Notebook: substitutions in a minibinder against a discoidin domain-containing protein

Target, discoidin domain-containing protein from a Solirubrobacterales bacterium (possibly one domain of it): MAPQPSSGGRGGGGDARPAAPAAQAINLAAGAPKTYDPYKRPGAEFGPAGNAADDDPETVWDVTVPADGESLRVGLVVDLGAAYSLDSLKIRTPTPGYDIELYGAEGKSVPDDILDKRWEHLTDPKNVADGRVVDLKGRSDKKLRLVVLWFTQPKDAADPRVALGEVSFRGTK
Binder, a 79-residue minibinder, starting design: QEEEGLRYVADLHEGDVYARLYQNGEFKVNVVFPAEKLDEVIEQVKTGEMQKSLLAAFRSPEKLLEALERAREELRRRQ

Predicted complex (target, then binder):
């Protein structure tokens, strides 16, 4: 007698749980990105936010500020349309060299201050090169609906312009 | 290893506070807010009501608070 077929051939190494879904591209609605200017940065001028998420890296959202300070203190907030466990953000930019920090929030209402406790600070400052992928795995134990790219350090004081051709998120629901 | 090259700075520039943590000369946190909010931010740090992930990123609420309080004293002197 040989019950070995059932005991010796444990499928999947004894892990019967379904595999976690692989991270997938998050489809952004046309109005998903919006300029985030909670402190009304003096002298700032912004391009159309939709250009950052229109699947055309040749069209840009940009911000131009006077070359009068070290920090930009503006951002782009992206409504993902649902709450996700975030995997990564990819950035296409014709103006590399500035820094960002990422914050996320669970709800769909944009907090009106970057210090609001509804924001969760997700990353240390990241210097942005064209095509940079920012790893977000494990940076929050929450599913997040809003992500703000918060621009902090410009490339240099004489060239403070930031332009984003495309932002692309990956994650799971 | 306790210092770890950490430096806490809160600078005043053109009506804003730049709250920064450096490690070995590189920014680890860089937050800017209007100087009008400085008293509120100090209270948030003291009470632990500041955004918890941001407070954690600054690592030491006590060192952050010391820097912010120096900025507040400087702001008062300029007034």
């Amino acid at each position: 007698m040989a019950p070995q077929p059932s005991s010796g051939g444990r499928g999947g190494g004894g892990d019967a749980r379904p595999a976690a879904p692989a991270a997938q591209a998050i489809n952004l609605a046309a109005g998903a990105p919006k300029t985030y200017d909670p402190y009304k940065r003096p002298g700032a001028e912004f391009g159309p936010a939709g250009n950052a998420a229109d699947d055309d890296p040749e069209t840009v959202w940009d911000v131009t500020v006077p070359a009068d300070g070290e920090s930009l203190r503006v951002g782009l907030v992206v409504d993902l349309g649902a709450a996700y466990s975030l995997d990564s953000l990819k950035i296409r930019t014709p103006t590399p060299g500035y820094d960002i920090e990422l914050y996320g929030a669970e709800g769909k209402s944009v907090p009106d201050d970057i210090l609001d406790k509804r924001w969760e600070h997700l990353t240390d400052p990241k210097n942005v090169a064209d095509g940079r992928v920012v790893d977000l795995k494990g940076r929050s134990d929450k599913k997040l609906r809003l992500v703000v790219l918060w621009f902090t350090q410009p490339k240099d004081a004489a060239d403070p312009r930031v332009a984003l051709g495309e932002v692309s998120f990956r994650g799971t629901k | 290893q306790e210092e770890e090259g950490l430096r806490y700075v809160a600078d005043l520039h053109e009506g804003d506070v730049y709250a920064r943590l450096y490690q070995n000369g590189e920014f680890k946190v860089n937050v800017v807010f209007p100087a009008e909010k400085l008293d509120e931010v100090i209270e948030q740090v003291k009470t632990g009501e500041m955004q918890k992930s941001l407070l954690a990123a600054f690592r030491s609420p006590e060192k952050l608070l010391e820097a912010l309080e120096r900025a507040r004293e400087e702001l008062r002197r300029r007034q």

The binding effects described here, and the structures behind them, come from computation; none has been measured in a laboratory. Each design makes its substitutions in the current lead, which at the outset is the starting design, and replaces it only if predicted to bind better.

The target site combines strand residues (R73, D99, E101, Y103, W150, T152, Q153) with loop residues (Y39, E70, S71, the run from D113 to K117, then W119, E120, H121, D124 and P125). It is a mixed surface: acidic patches, a few basic side chains, and exposed rings and nonpolar groups.

The starting binder meets it with three regions. On strand 2, D16 forms a salt bridge with target R73, Y18 lies against S71, and R20 pairs with E70. On strand 3, F27 covers P125 and Q153, N30 sits on T152, V31 and F33 reach L115, V32 touches R73, and P34 meets Y39. From the helical side, K37 pairs with D113, Q51 inserts among Y103, K117 and W119, and S53 and L54 rest on H121. One blemish is E14, whose negative charge lies near that of target D68.

1. Design 1 makes the substitutions K28→W, F33→I and Q51→I. Together they are computed to be highly unfavorable, and the current lead is unchanged. In the lead, K28 only grazes target D124 and P125, F33 sits on L115, and the side chain of Q51 hydrogen-bonds to the backbone of I114, D116 and H121. The model finds no reliable placement for the new side chains. Isoleucine cannot form hydrogen bonds through its side chain, so losing those of Q51 is a likely part of the cost, though the three changes are not separated.

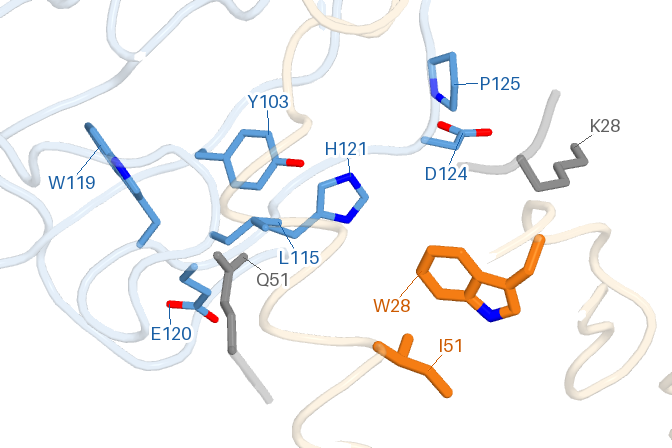
K28→W and Q51→I laid onto the earlier pose, with the old side chains in gray, the new ones in orange and target residues Y103, L115, W119, E120, H121, D124 and P125 in blue. Here and below, any dashes link polar atoms that lie close in one sampled model; the text goes by what most predictions agree on, which may be fewer bonds.

2. Design 2 carries N30→E and E49→D. The pair is predicted to diminish binding, so neither is kept. N30, on strand 3, rests on target T152; E49, in the loop before helix 2, has only slight contact with K117. The first substitution adds a negative charge, while the second keeps the charge on a shorter side chain. The binding pose of this variant is uncertain, and the contacts do not explain the result.

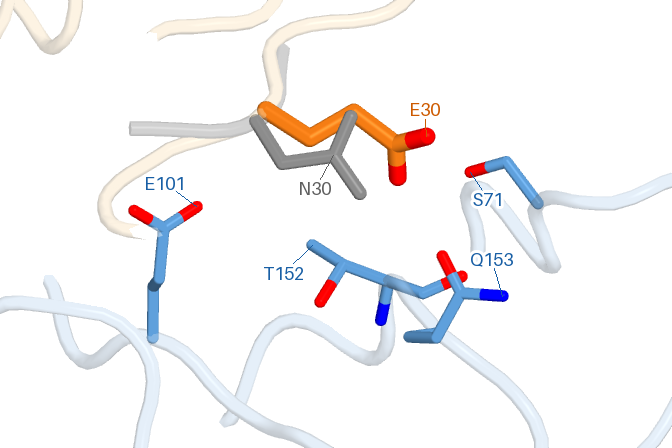
N30→E laid onto the earlier pose, with target residues S71, E101, T152 and Q153.

3. Design 3 combines K28→R with S53→A. A large loss of binding is predicted, and the current lead stands. K28 lies at the edge of the site, near target D124 and P125, and arginine preserves its positive charge. S53, on helix 2, touches E120 and H121, and its side chain hydrogen-bonds to the backbone of H121. Alanine has no hydroxyl with which to do this, a plausible reason for the drop, although the model gives no dependable pose to confirm it.

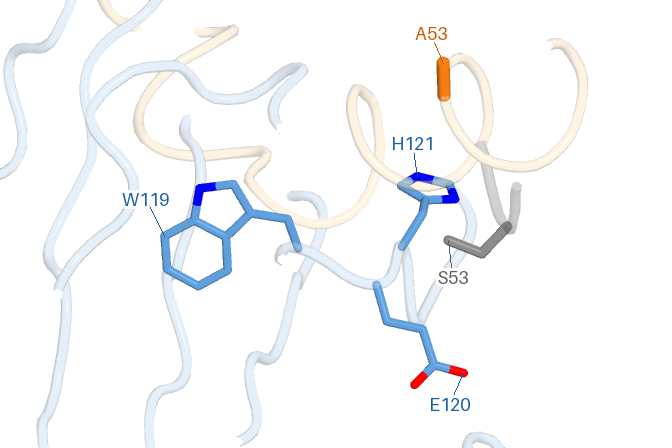
S53→A laid onto the earlier pose, with target residues W119, E120 and H121.

4. Design 4 brings in K28→Y, V31→I and P34→Y, all on strand 3. It is computed to be strongly unfavorable and is set aside. In the lead, V31 sits on target L115, P34 on Y39, and K28 lies beside D124 and P125. Where the new side chains would settle is unclear. Tyrosine at 28 gives up a positive charge near acidic D124, which may contribute, but the other two changes could matter as much.

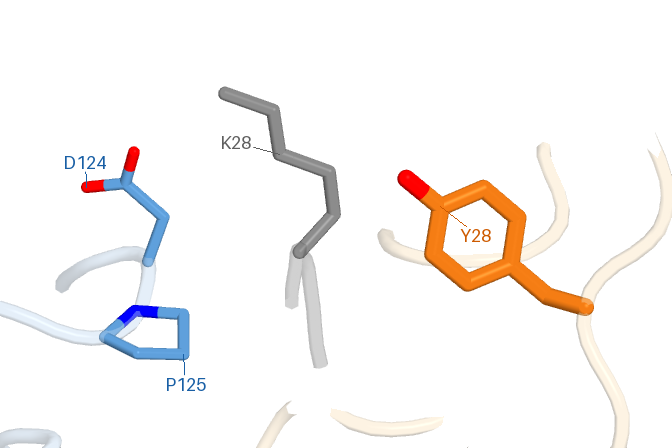
K28→Y laid onto the earlier pose, with target residues D124 and P125.

5. Design 5 tests F27→S and V29→F. Binding is predicted to diminish, and the current lead remains the starting design. F27 covers target P125 and Q153, whereas V29, two residues along the same strand, makes only light contact with E101 and P125. The predicted pose is not trustworthy. Phenylalanine needs more room than valine, so crowding at 29 is one possible cause; the pair does not show which change is responsible.

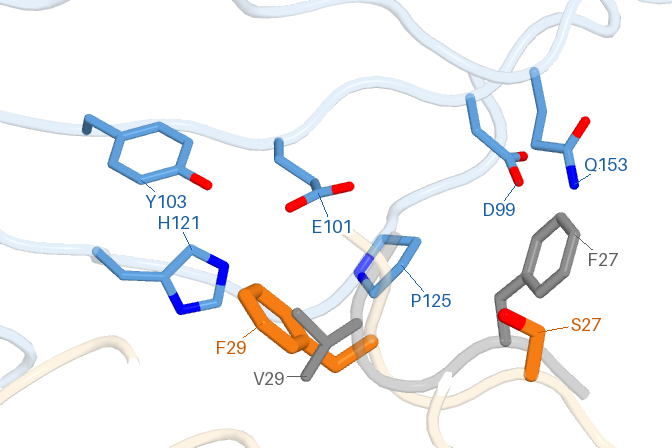
F27→S and V29→F, with target residues D99, E101, Y103, H121, P125 and Q153.

6. Design 6 applies Y18→R, N30→E and G48→R. This set is predicted to boost binding, and all three substitutions enter the current lead. R18 exchanges the contact of Y18 with target S71 for a hydrogen bond to Q153. E30 still lies on T152 and now hydrogen-bonds to it, while the backbone at 30 bonds to E101, despite the like charges there. R48 has no steady contact, as with G48 before it. Elsewhere, K37 reaches Y39 and M50 reaches L115, while Q51 loses its bond to the D116 backbone and S53 its contact with E120. The new polar contacts probably help, but the credit is shared: N30→E was also part of the unfavorable design 2.

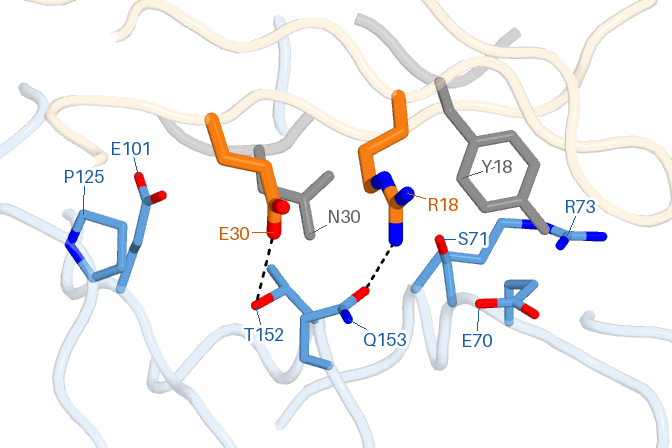
Y18→R and N30→E, with target residues E70, S71, R73, E101, P125, T152 and Q153.

7. Design 7 alters the new lead with E14→K and E30→Y. It is computed to be far less favorable, so E14 and E30 stay. E14 has no steady target contact at this stage, while E30 touches and hydrogen-bonds to target T152 and lies near E101. No settled pose emerges for the variant. Removing a negative charge beside E101 might have been expected to help, so charge alone does not account for the result; the bulk of tyrosine may be a poor fit at 30.

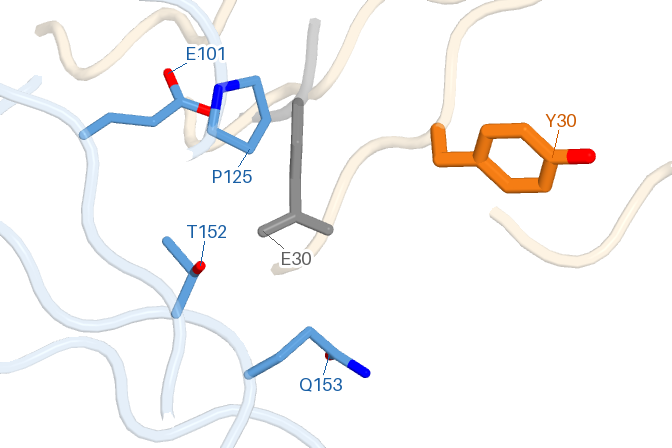
E30→Y laid onto the earlier pose, with target residues E101, P125, T152 and Q153.

8. Design 8 introduces F27→Y and Q51→P. The two are predicted to boost binding and are carried forward. Y27 hydrogen-bonds to target D99 and T152 and lies against D99, P125 and Q153. P51 gives up the contacts of Q51 with Y103 and W119 and its bond to the I114 backbone, but sits on L115, D116 and K117. R18 now bonds to the E70 backbone, and V41 touches L115. The hydroxyl of tyrosine, absent from phenylalanine, plausibly supports the gain, though P51 may contribute as well.

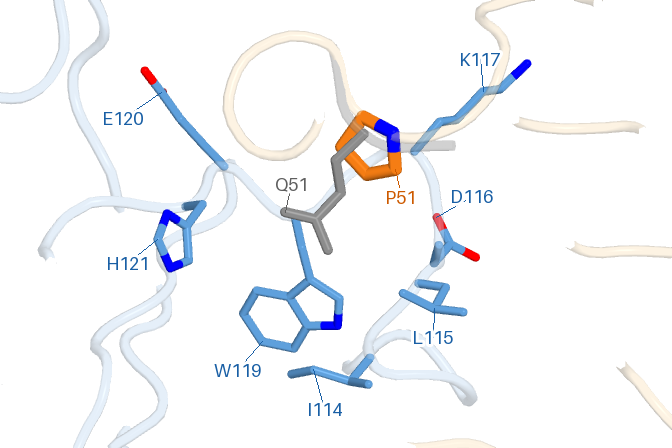
Q51→P, with target residues I114, L115, D116, K117, W119, E120 and H121.

9. Design 9 pairs K28→T with S53→Y. The computed effect is strongly unfavorable, and the current lead is kept. K28 is still a marginal neighbor of target D124 and P125, and S53 still rests on H121 and hydrogen-bonds to its backbone. The replacements have no well-defined positions in the model. Tyrosine does retain a hydroxyl, but it is far larger than serine, so a lack of space at 53 is a reasonable suspicion; the lost charge at 28 may also count.

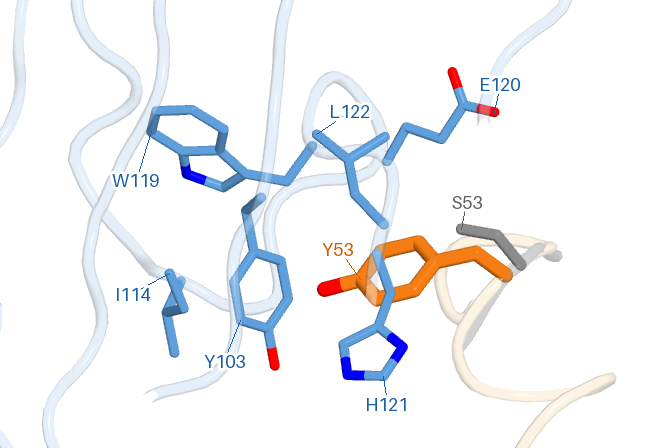
S53→Y laid onto the earlier pose, with target residues Y103, I114, W119, E120, H121 and L122.

10. Design 10 makes R20→N and F33→V. A large reduction in binding is predicted, and both changes are dropped. R20 hydrogen-bonds to target Q153, whereas N20 has no steady contact. F33 lies on Y39; V33 shifts to L115. E30 gains a bond to Q153, but R18 loses its bond to the E70 backbone and Y27 its contact with D99. Asparagine is shorter than arginine and uncharged, which likely explains the lost contact at 20, while F33→V also removes an aromatic partner for Y39.

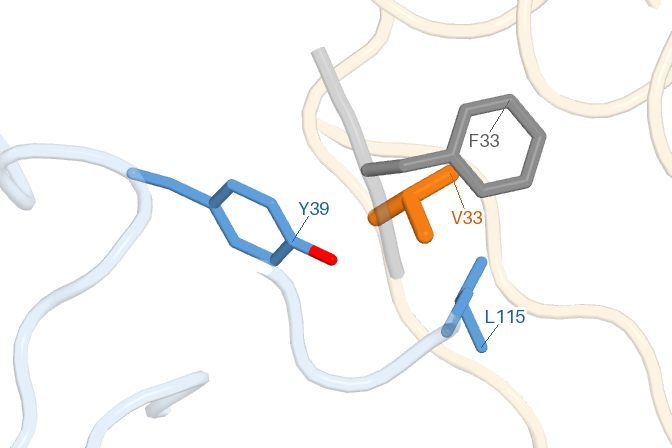
F33→V, with target residues Y39 and L115.

11. Design 11 tries M50→F and L54→F. Despite added contacts, it is computed to be far less favorable than the current lead, which does not change. F50 sits firmly on target L115, where M50 only brushed it, and F54 adds Y103 to the contact with H121 already made by L54. In exchange, F33 and K37 both lose Y39, and R18 loses its bond to the E70 backbone. The larger rings may improve one end of the interface at the expense of the other.

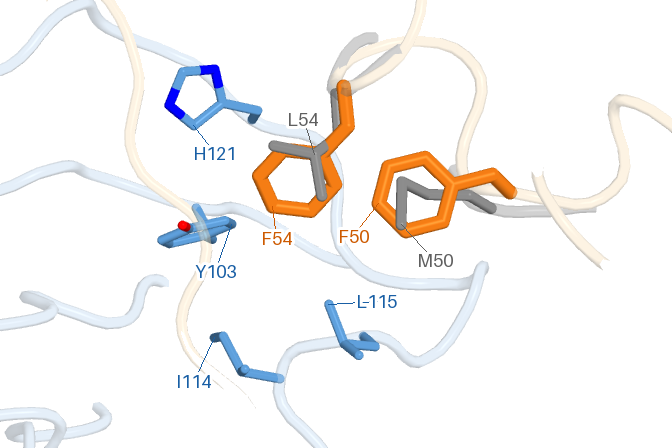
M50→F and L54→F, with target residues Y103, I114, L115 and H121.

12. Design 12 repeats M50→F and L54→F and adds E49→K. Binding is again predicted to fall sharply, and nothing is retained. E49 lies close to target K117, so lysine there would place two positive charges near each other, a probable disadvantage. The other two substitutions were already strongly unfavorable as a pair, however, so the separate effect of K49 remains unknown. This time the model does not offer a clear pose.

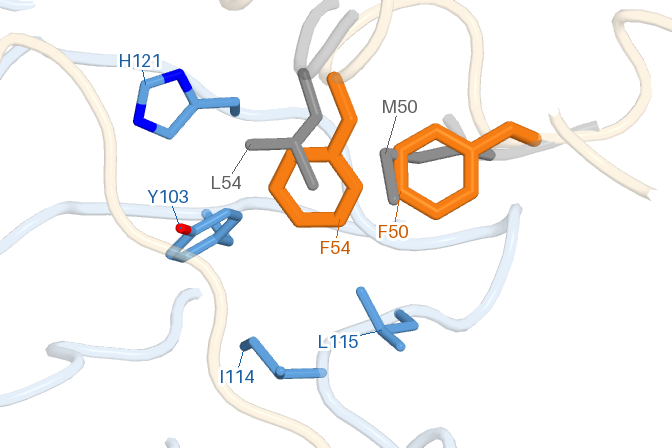
M50→F and L54→F in the variant that also carries E49→K, with target residues Y103, I114, L115 and H121.

13. Design 13 substitutes L6→Q, D16→W and Y27→L. The set is predicted to diminish binding, so the current lead holds. Residue 6 has no steady target contact in either form. W16 lies on target Y39 and R73 but cannot form the salt bridge that D16 makes with R73. L27 keeps P125 but loses the hydrogen bonds to D99 and T152. K28 gains a salt bridge with D124, while V41 leaves L115 and R18 loses the E70 backbone. The loss of polar pairing at 16 and 27 is the likeliest reason.

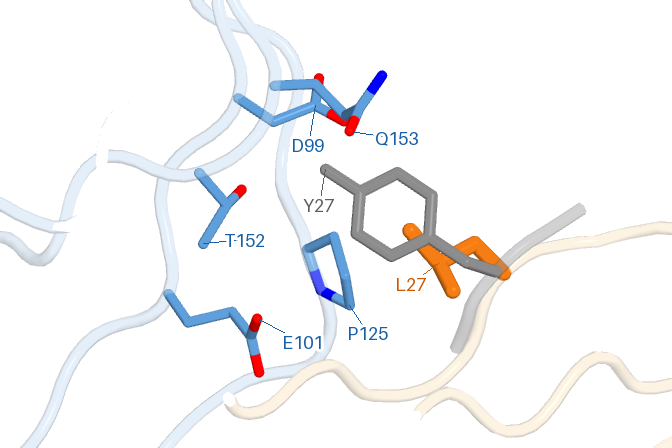
Y27→L, with target residues D99, E101, P125, T152 and Q153.

14. Design 14 combines D16→E, E30→Y and V32→L. It is computed to be highly unfavorable and is not adopted. D16 is paired with target R73, V32 touches the same residue, and E30 lies on T152 with a hydrogen bond to S71. The variant has no clear pose. Glutamate keeps the charge of D16 but is longer, and leucine is larger than valine, so changes of size at a close-fitting surface may be to blame. E30→Y also featured in the strongly unfavorable design 7.

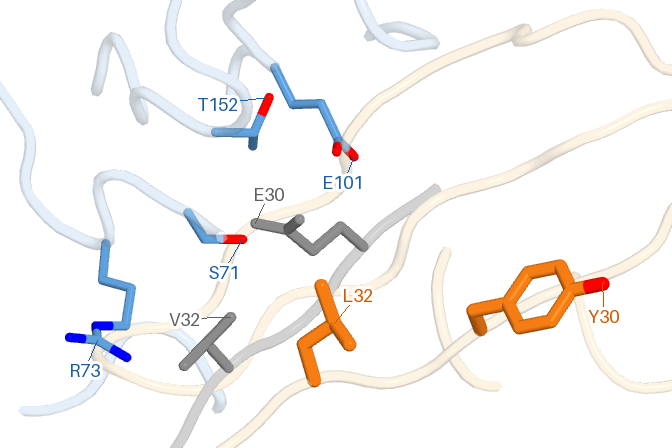
E30→Y and V32→L laid onto the earlier pose, with target residues S71, R73, E101 and T152.

15. Design 15 makes two charge-preserving changes, E14→D and K28→R. Binding is predicted to stay about level, and the current lead is retained. D14 remains near target D68, with the same unfavorable pairing of charges as E14. R28 forms a salt bridge with D124, where K28 had only slight contact. That extra pairing brings no evident net benefit, perhaps because it lies at the edge of the site.

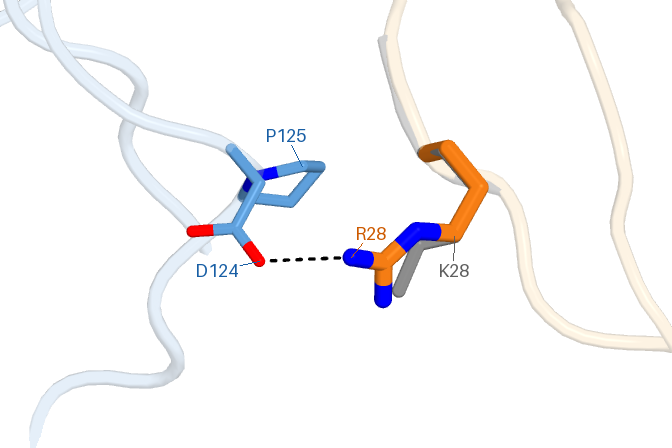
K28→R, with target residues D124 and P125.

16. Design 16 introduces R20→I, E30→L and P51→E. A severe loss of binding is predicted, and all three are rejected. In the lead, R20 hydrogen-bonds to target Q153, E30 to S71, and P51 lies on L115, D116 and K117. The variant's own contacts cannot be read with confidence. Isoleucine and leucine cannot replace those side-chain hydrogen bonds, a likely weakness, while the share due to E51 is unresolved.

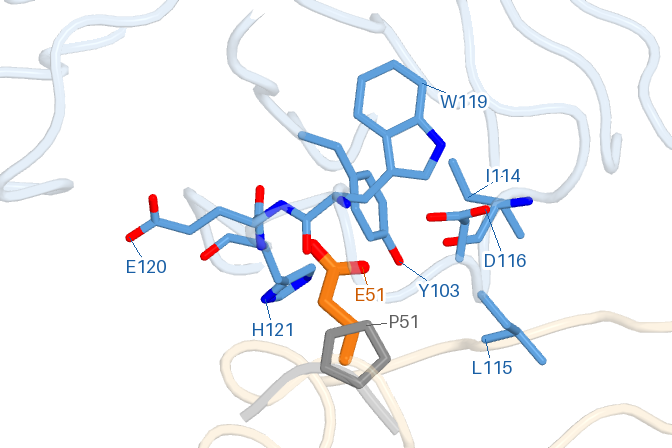
P51→E laid onto the earlier pose, with target residues Y103, I114, L115, D116, W119, E120 and H121.

17. Design 17 carries R20→M and K28→I. It is computed to be much less favorable, leaving the current lead in place. M20 merely skims target Q153 instead of bonding to it, and I28 stays as marginal to D124 and P125 as K28 was. E30 gains a bond to Q153, but R18 loses the E70 backbone and Y27 loses D99. Both substitutions remove a positive charge from a face with several acidic target residues, which probably matters.

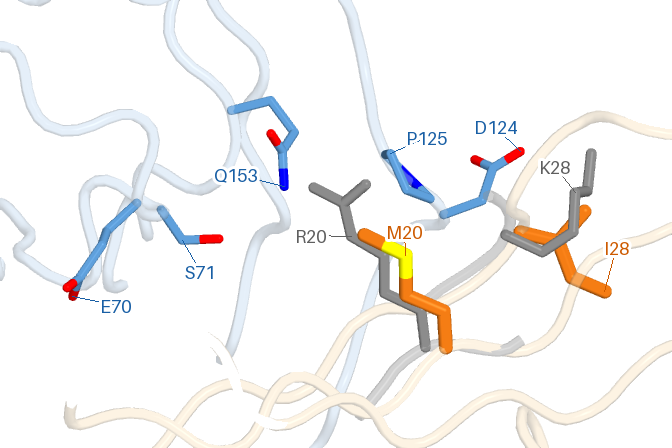
R20→M and K28→I, with target residues E70, S71, D124, P125 and Q153.

18. Design 18 makes Y27→P, E49→D and M50→I. The combination is predicted to boost binding and becomes the current lead. D49 now lies on target K117 and forms a salt bridge with it, whereas E49 had only slight contact. P27 retains just a light touch on P125, losing the bonds to D99 and T152, and I50 remains peripheral. The backbone of G15 bonds to E70, and D16 gains contact with E70 and a bond to the S71 backbone, while R18 and R20 lose their hydrogen bonds. The new charge pairing at 49 is a plausible contributor, but the three changes are not separated.

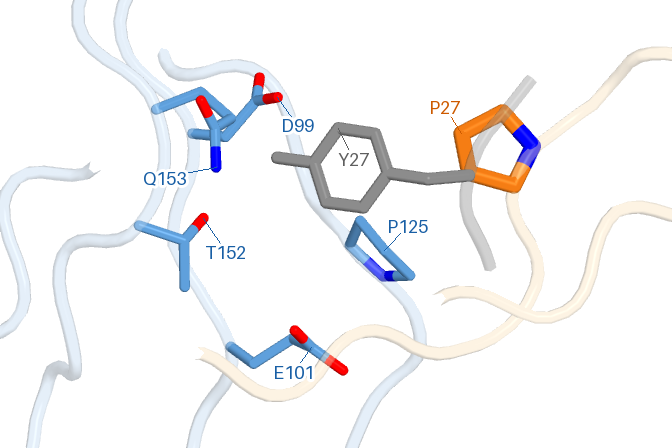
Y27→P, with target residues D99, E101, P125, T152 and Q153.

The last design is the overall best, with a large predicted improvement over the start. It differs by Y18→R, F27→P, N30→E, G48→R, E49→D, M50→I and Q51→P.
Final binder sequence: QEEEGLRYVADLHEGDVRARLYQNGEPKVEVVFPAEKLDEVIEQVKTRDIPKSLLAAFRSPEKLLEALERAREELRRRQ

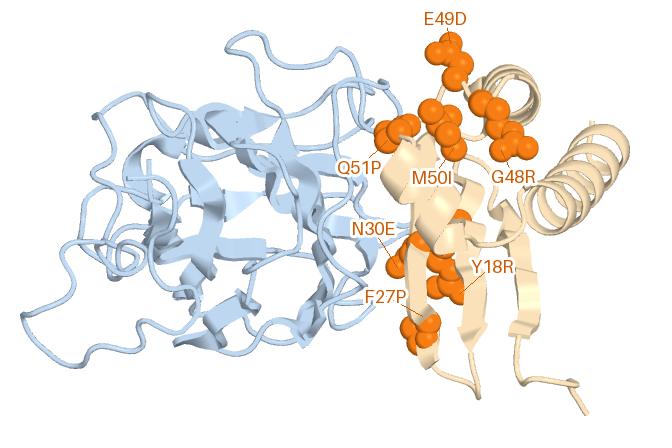
The whole final complex, with the target in pale blue, the binder in pale orange and the side chains that differ from the start as orange spheres.

What this target wants from a binder, as far as the predictions go, is a mixture of matched charge and compact packing. On strand 2, they favor a short acid at 16, where D16 pairs with target R73 and bonds to S71. Both replacements, tryptophan and the longer glutamate, appeared only in unfavorable groups.

On strand 3, E30 suits T152 and Q153 even with D99 and E101 nearby; tyrosine and leucine there came only in strongly unfavorable sets. V32, F33 and P34 supply nonpolar cover for the patch around Y39 and R73, and changes to them were unfavorable in company with others. Position 27 gives no simple rule: tyrosine and proline each arrived in a favorable group, serine and leucine in unfavorable ones.

On the helical side, the predictions favor an acid at 49 to meet K117, preferably aspartate, and proline at 51 against L115, D116, K117 and W119. A small hydroxyl side chain at 53 serves the H121 backbone, where alanine and tyrosine both accompanied large losses. L54 fits H121, and V41 adds contact with L115.

The main things to avoid are large rings at 50 and 54 together, and loss of positive charge at 20 or 28. The case for 20 is tentative, since R20 has no listed contact in the final design; at 28, arginine is tolerated. Most substitutions were tested in groups, so these preferences are best taken as starting points for single-change tests.